# Substitutions in a minibinder against an Agathobaculum FeoA family protein

Target, a FeoA family protein from Agathobaculum: MEQNTVLTLAQLPENRSARISALRLSGGMRRRLREMGFITGTRITCLHRVSDGAAAAYLVRGTVIALRQNDAERIEVLP

Starting minibinder: MVRLGIYVERLPDNIYEAIAYPVESPEYPVILVFEENIDDPEELERRLEYYLRVAAELDRVLAERRRAAEAAQ

Predicted structure:
């Protein structure tokens, strides 16, 4: 029996890609991010992480969306 | 003519988007999406200004990377 560690978008290294598996966000943030393409199966690439670790920029369906670390921690991805 | 493209849009449910367009080149904007529930208007303004600077920095870095990649081709 294996235990799988859940990878979050906040853990995705710069210049690496993954596919979105779940959003653990609610309310307006969830709605807005889903509108921007943060839905299951969407490929997402980490483009740049701010040096203080507060935010990172991601490529999502041709648009660059930046998220704070605490929001990215609530987005689950698969390699 | 180059237009200043750095601003904050307020959306419903205290969602904000700090948006930075490339000033020097027409490219995709950088959109930083976040929620803020700050009661103090001065503190809120400082927080929004901080995120505008973050979006602008990301836009600048990514624009520089794109130019470097194109020049190397």
């Amino acid at each position: 029996m294996e235990q799988n560690t859940v990878l979050t978008l906040a853990q995705l290294p710069e210049n690496r890609s993954a596919r979105i598996s779940a959003l653990r966000l609610s309310g307006g943030m969830r709605r807005r991010l889903r509108e921007m393409g943060f839905i299951t199966g969407t490929r997402i690439t980490c483009l740049h992480r701010v040096s203080d670790g507060a935010a990172a920029a991601y490529l999502v369906r041709g648009t660059v969306i930046a998220l704070r670390q605490n929001d990215a921690e609530r987005i689950e991805v698969l390699p | 003519m180059v237009r200043l493209g750095i601003y904050v849009e307020r959306l419903p449910d205290n969602i904000y988007e700090a948006i930075a367009y490339p000033v020097e080149s027409p490219e995709y904007p950088v959109i930083l999406v976040f929620e803020e529930n700050i009661d103090d208007p001065e503190e809120l303004e400082r927080r929004l200004e901080y995120y505008l600077r973050v979006a602008a920095e990301l836009d600048r870095v990514l624009a520089e990377r794109r130019r470097a990649a194109e020049a190397a081709q």

Every structure and outcome described here is a computational prediction rather than a measurement.

## 1. Glu35Ala

The starting design is the first template, the best design so far on which each candidate is built. Its Glu35 rests against target Met29 and shares a backbone hydrogen bond with target Arg68. Is Glu35Ala beneficial, detrimental or neutral?

Prediction: Strongly detrimental, so the template stays. Alanine still reaches target Met29, but the hydrogen bond disappears and packing loosens along the same binder strand. Glutamate may help hold this strand end in position.

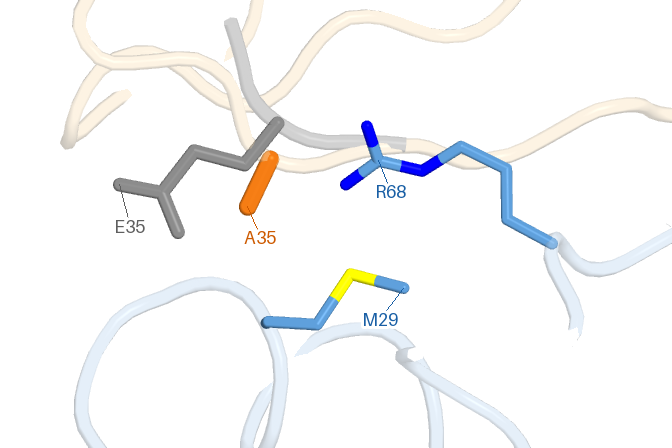
Glu35Ala, with the old side chain in gray, the new one in orange, and target Met29 and Arg68 in blue. Here and below, any dashes link polar atoms that lie close in one sampled model; some don't hold up in repeat predictions, and the text doesn't count them.

## 2. Ile31Leu

Binder Ile31 lies against target Met36 and Ile65, while its backbone pairs with target Val64 and Ala66. Does Ile31Leu make a better binder?

Prediction: No, a far worse one. The binder shifts, and Leu31 loses the backbone pairing, touching only target Ala66. Leucine branches farther from the backbone than isoleucine, a shape that may fit poorly where the strands meet.

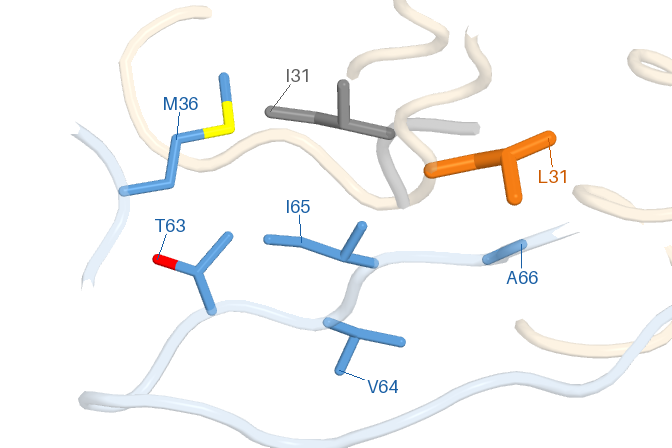
Ile31Leu beside target Met36, Val64, Ile65 and Ala66.

## 3. Val61Ala

Val61, on the binder's helix, touches target His48. Does Val61Ala improve binding?

Prediction: No, binding stays about the same, and valine is kept. Alanine also reaches the histidine, suggesting that a small side chain suffices.

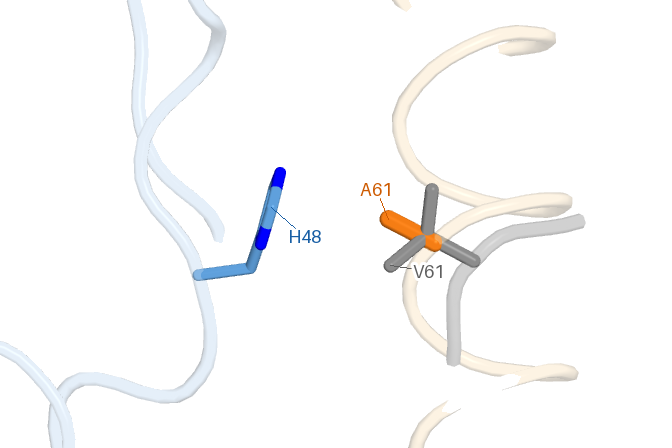
Val61Ala beside target His48.

## 4. Leu11Val

Leu11, in the binder's first strand, leans on target Arg32. Is the Leu11Val candidate a stronger binder than the template?

Prediction: No, much weaker. Valine makes no lasting contact with the target, and binder Glu35 parts from target Met29. Leucine's extra length is probably needed to reach the arginine's hydrocarbon stem.

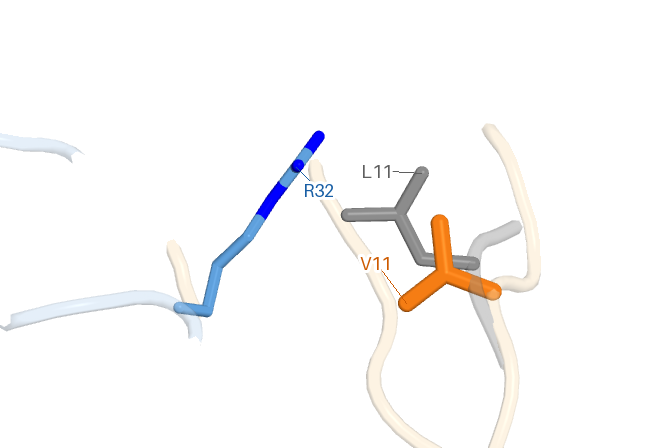
Leu11Val with target Arg32.

## 5. Phe34Leu

Phe34, in the binder's third strand, sits against target Arg68. Is Phe34Leu neutral for binding?

Prediction: No, it is strongly detrimental. Leucine still touches the arginine, so the contacts do not explain the drop. A flat aromatic ring may suit arginine's charged group better than an aliphatic side chain does.

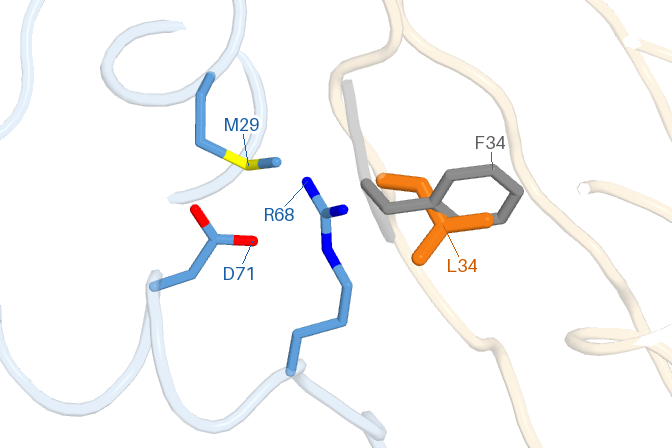
Phe34Leu with target Met29, Arg68 and Asp71.

## 6. Leu32Trp

On the same strand, binder Leu32 nestles against target Ala66 and Leu67. Does Leu32Trp help, hurt or change nothing?

Prediction: It hurts greatly. Tryptophan keeps both partners and adds target Ala55, but binder Val33 loses its backbone pairing with target Ala66, and binder Phe34 leaves target Arg68. The bulky ring probably pries the strands apart.

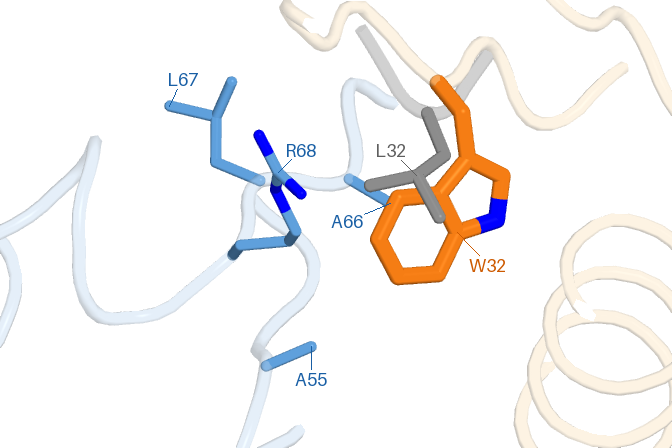
Leu32Trp among target Ala55, Ala66, Leu67 and Arg68.

## 7. Leu58His

Leu58, on the binder's helix, covers target His48, Val50 and Ala57. Does Leu58His make this a better binder?

Prediction: No, a much worse one. Histidine keeps target Ala57 but trades the other partners for target Val64, and the binder's third strand loses some packing. A polar ring seems a poor match for this largely nonpolar patch.

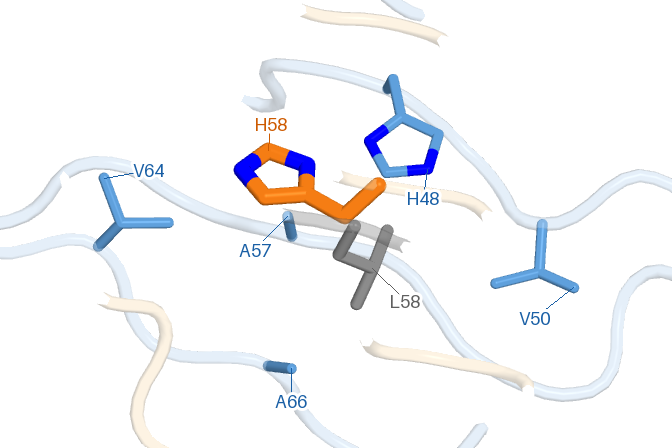
Leu58His near target His48, Val50, Ala57 and Val64.

## 8. Pro22Asp

Pro22, in the binder's second strand, has no consistent contact with the target. Does Pro22Asp strengthen binding?

Prediction: Yes, binding goes up sharply, and this candidate becomes the template. Aspartate makes no stable contact either, so the interface offers no direct explanation. Proline constrains the backbone and lacks an amide hydrogen, so replacing it may help the binder's own sheet form.

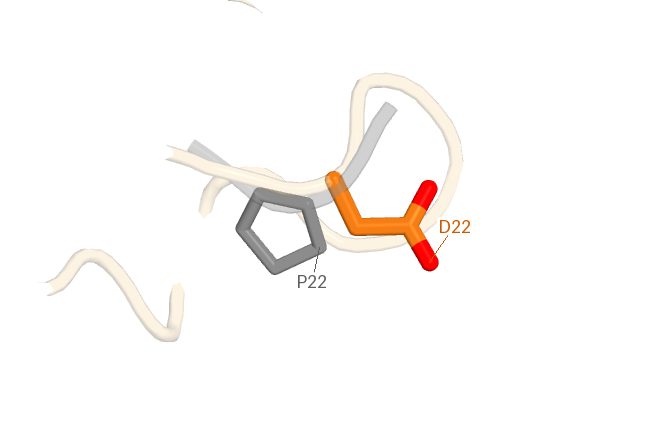
Pro22Asp, with no target residue close enough to draw.

## 9. Ile31Asn

In the template, which now carries Asp22, Ile31 still touches target Met36 and Ile65 and pairs with the backbone of target Val64 and Ala66. Is the Ile31Asn candidate stronger?

Prediction: No, about equivalent, and isoleucine stays. Asparagine gives up the side-chain packing but preserves the backbone hydrogen bonds. Leucine lost those bonds on the earlier template, which suggests that pairing matters more here than hydrophobicity.

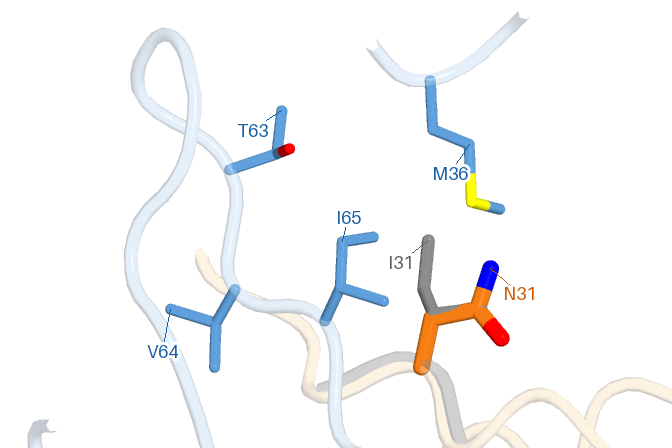
Ile31Asn beside target Met36, Thr63, Val64 and Ile65.

## 10. Leu32Met

Binder Leu32 contacts target Ala66 and Leu67. Is Leu32Met a neutral substitution?

Prediction: Yes, roughly neutral, and it is not retained. Methionine touches target Ala66 and Arg68, while binder Ile31 slips off target Ile65. Unlike tryptophan, this flexible side chain apparently fits without disturbing the paired backbones.

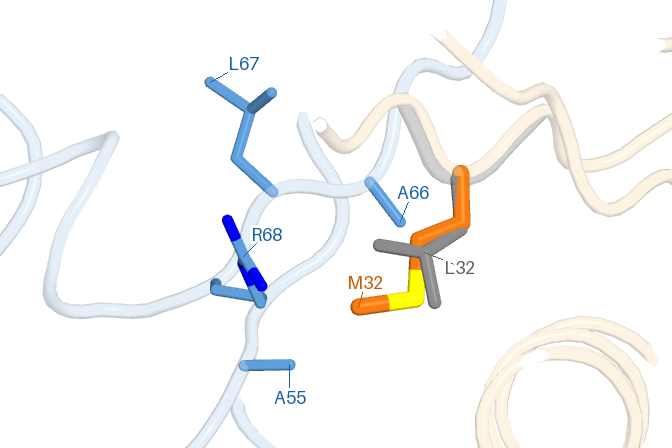
Leu32Met among target Ala55, Ala66, Leu67 and Arg68.

## 11. Asp59Ala

Asp59 lies in the binder's helix with no regular partner on the target. Which label fits Asp59Ala: beneficial, detrimental or neutral?

Prediction: Beneficial, so Ala59 joins Asp22 in the template. No new contact accounts for the gain. Alanine favors helices more than aspartate does, and may steady the segment that presents binder Leu58 and Leu62 to the target.

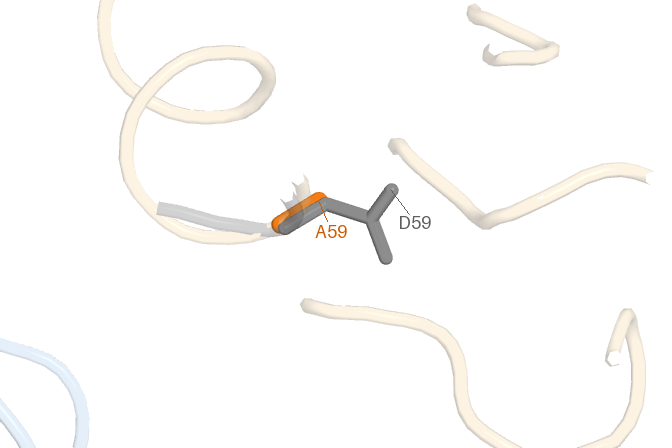
Asp59Ala, with no target residue near enough to show.

## 12. Glu36Leu

Glu36, in a binder loop, forms a salt bridge with target Arg68. Does Glu36Leu yield a better binder?

Prediction: No, it is much the same, and glutamate remains. Leucine only grazes the arginine. The salt bridge appears dispensable, perhaps because other binder residues also engage that arginine.

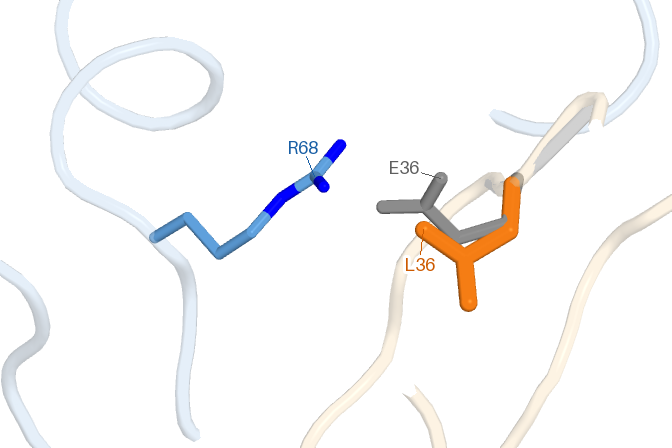
Glu36Leu beside target Arg68.

## 13. Arg65Lys

Arg65, on the binder's helix, forms a salt bridge with target Glu14 and a hydrogen bond to the backbone of target Leu47. It also lies against target His48 and hydrogen-bonds to it. Does Arg65Lys increase binding?

Prediction: No, binding holds about level, and arginine is kept. Lysine loses the histidine but maintains the other interactions, so a long, positively charged side chain may be enough.

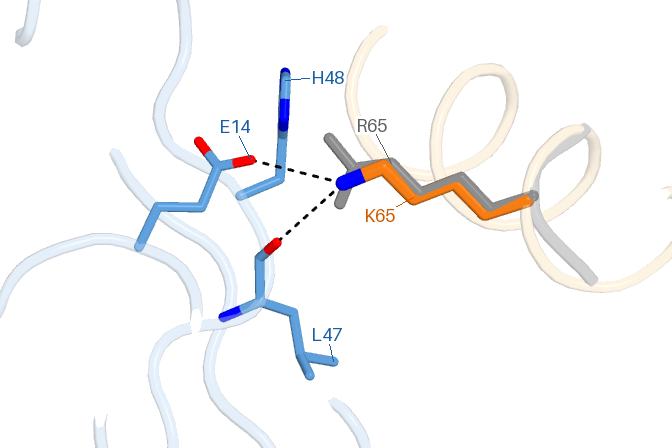
Arg65Lys with target Glu14, Leu47 and His48.

## 14. Val61Ala

Binder Val61 still meets target His48 in the template carrying Pro22Asp+Asp59Ala. Is a Val61Ala candidate stronger than this template?

Prediction: No, again about equivalent, so valine stays. Alanine preserves the contact, and valine's extra bulk seems to add little in either background.

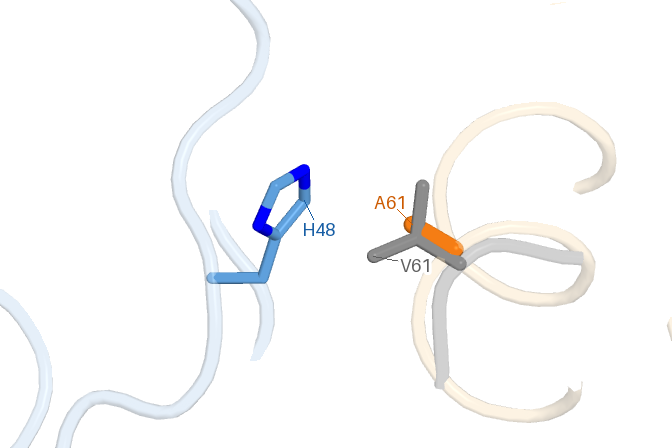
Val61Ala next to target His48.

## 15. Pro29Phe

Pro29, in the loop before the binder's third strand, only brushes target Val64. Is Pro29Phe neutral as far as binding goes?

Prediction: Yes, essentially neutral, and the template is unchanged. Phenylalanine settles against target Thr63, a contact that may be too peripheral to matter.

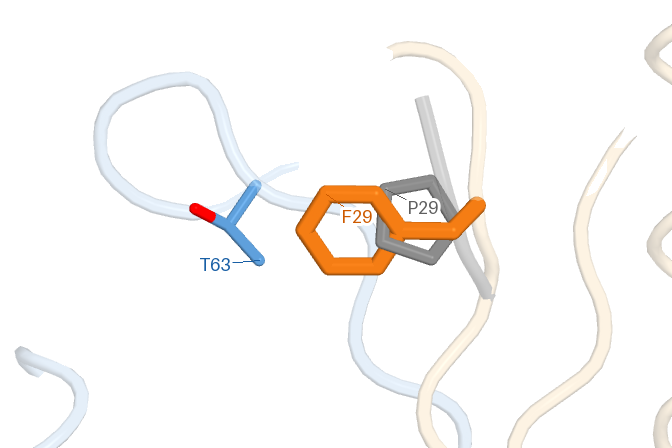
Pro29Phe beside target Thr63.

## 16. Asp13Tyr

Asp13, in a binder loop, makes a salt bridge with target Arg31. Is Asp13Tyr helpful, harmful or neutral?

Prediction: About neutral, so aspartate is retained. Tyrosine loses the bridge and only skims target Gly28. This charge pair probably contributes little, as is common when water competes for the charges.

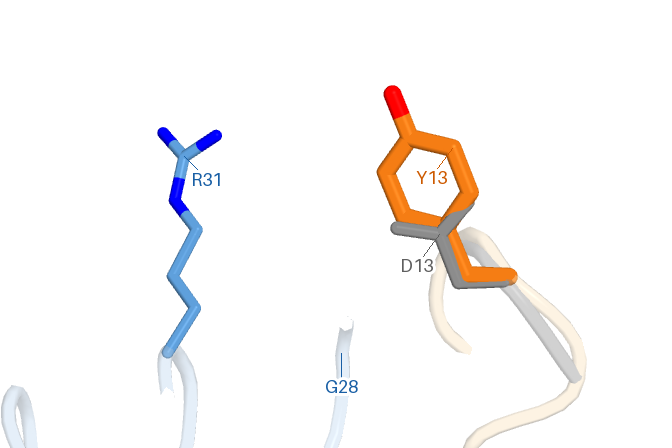
Asp13Tyr with target Gly28 and Arg31.

## Which design ranks highest?

The best design carries Pro22Asp+Asp59Ala. Its interface is modelled with confidence, and it is predicted to bind far better than the starting minibinder.

Final sequence: MVRLGIYVERLPDNIYEAIAYDVESPEYPVILVFEENIDDPEELERRLEYYLRVAAELARVLAERRRAAEAAQ

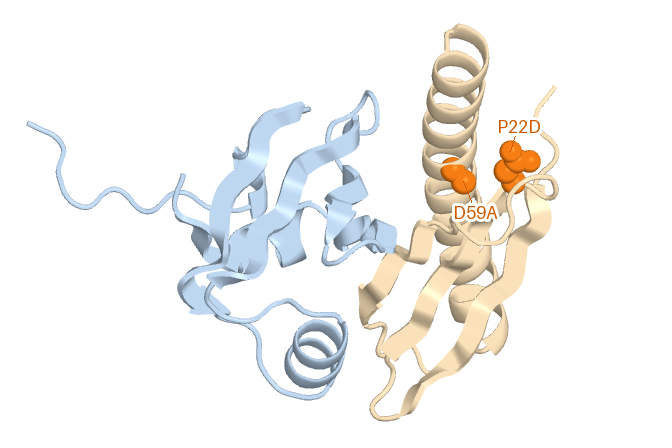
The final complex, with the target in pale blue, the binder in pale orange and the Pro22Asp+Asp59Ala side chains as orange spheres.

## What does this target want from a binder?

The predictions favor a binder strand whose backbone, at positions 31 and 33, pairs with target Val64 and Ala66. Binder position 31 accepts isoleucine or asparagine, and position 32 leucine or methionine. Leucine at 31 and tryptophan at 32 each disrupt the modelled pairing and are best avoided.

Around that strand, the preferred binder residues are a long nonpolar Leu11 against target Arg32, an aromatic Phe34 against target Arg68, Glu35 beside target Met29 and Arg68, and a nonpolar Leu58 over target His48, Val50 and Ala57. Valine, leucine, alanine and histidine at those respective positions each lower predicted binding sharply.

The edges look more forgiving. The salt bridges from binder positions 13 and 36 can each be lost, position 29 tolerates phenylalanine, 61 alanine and 65 lysine. The predicted gains come from positions without steady target contact: aspartate in place of proline at binder position 22 and alanine in place of aspartate at 59, plausibly because they support the fold that presents the interface.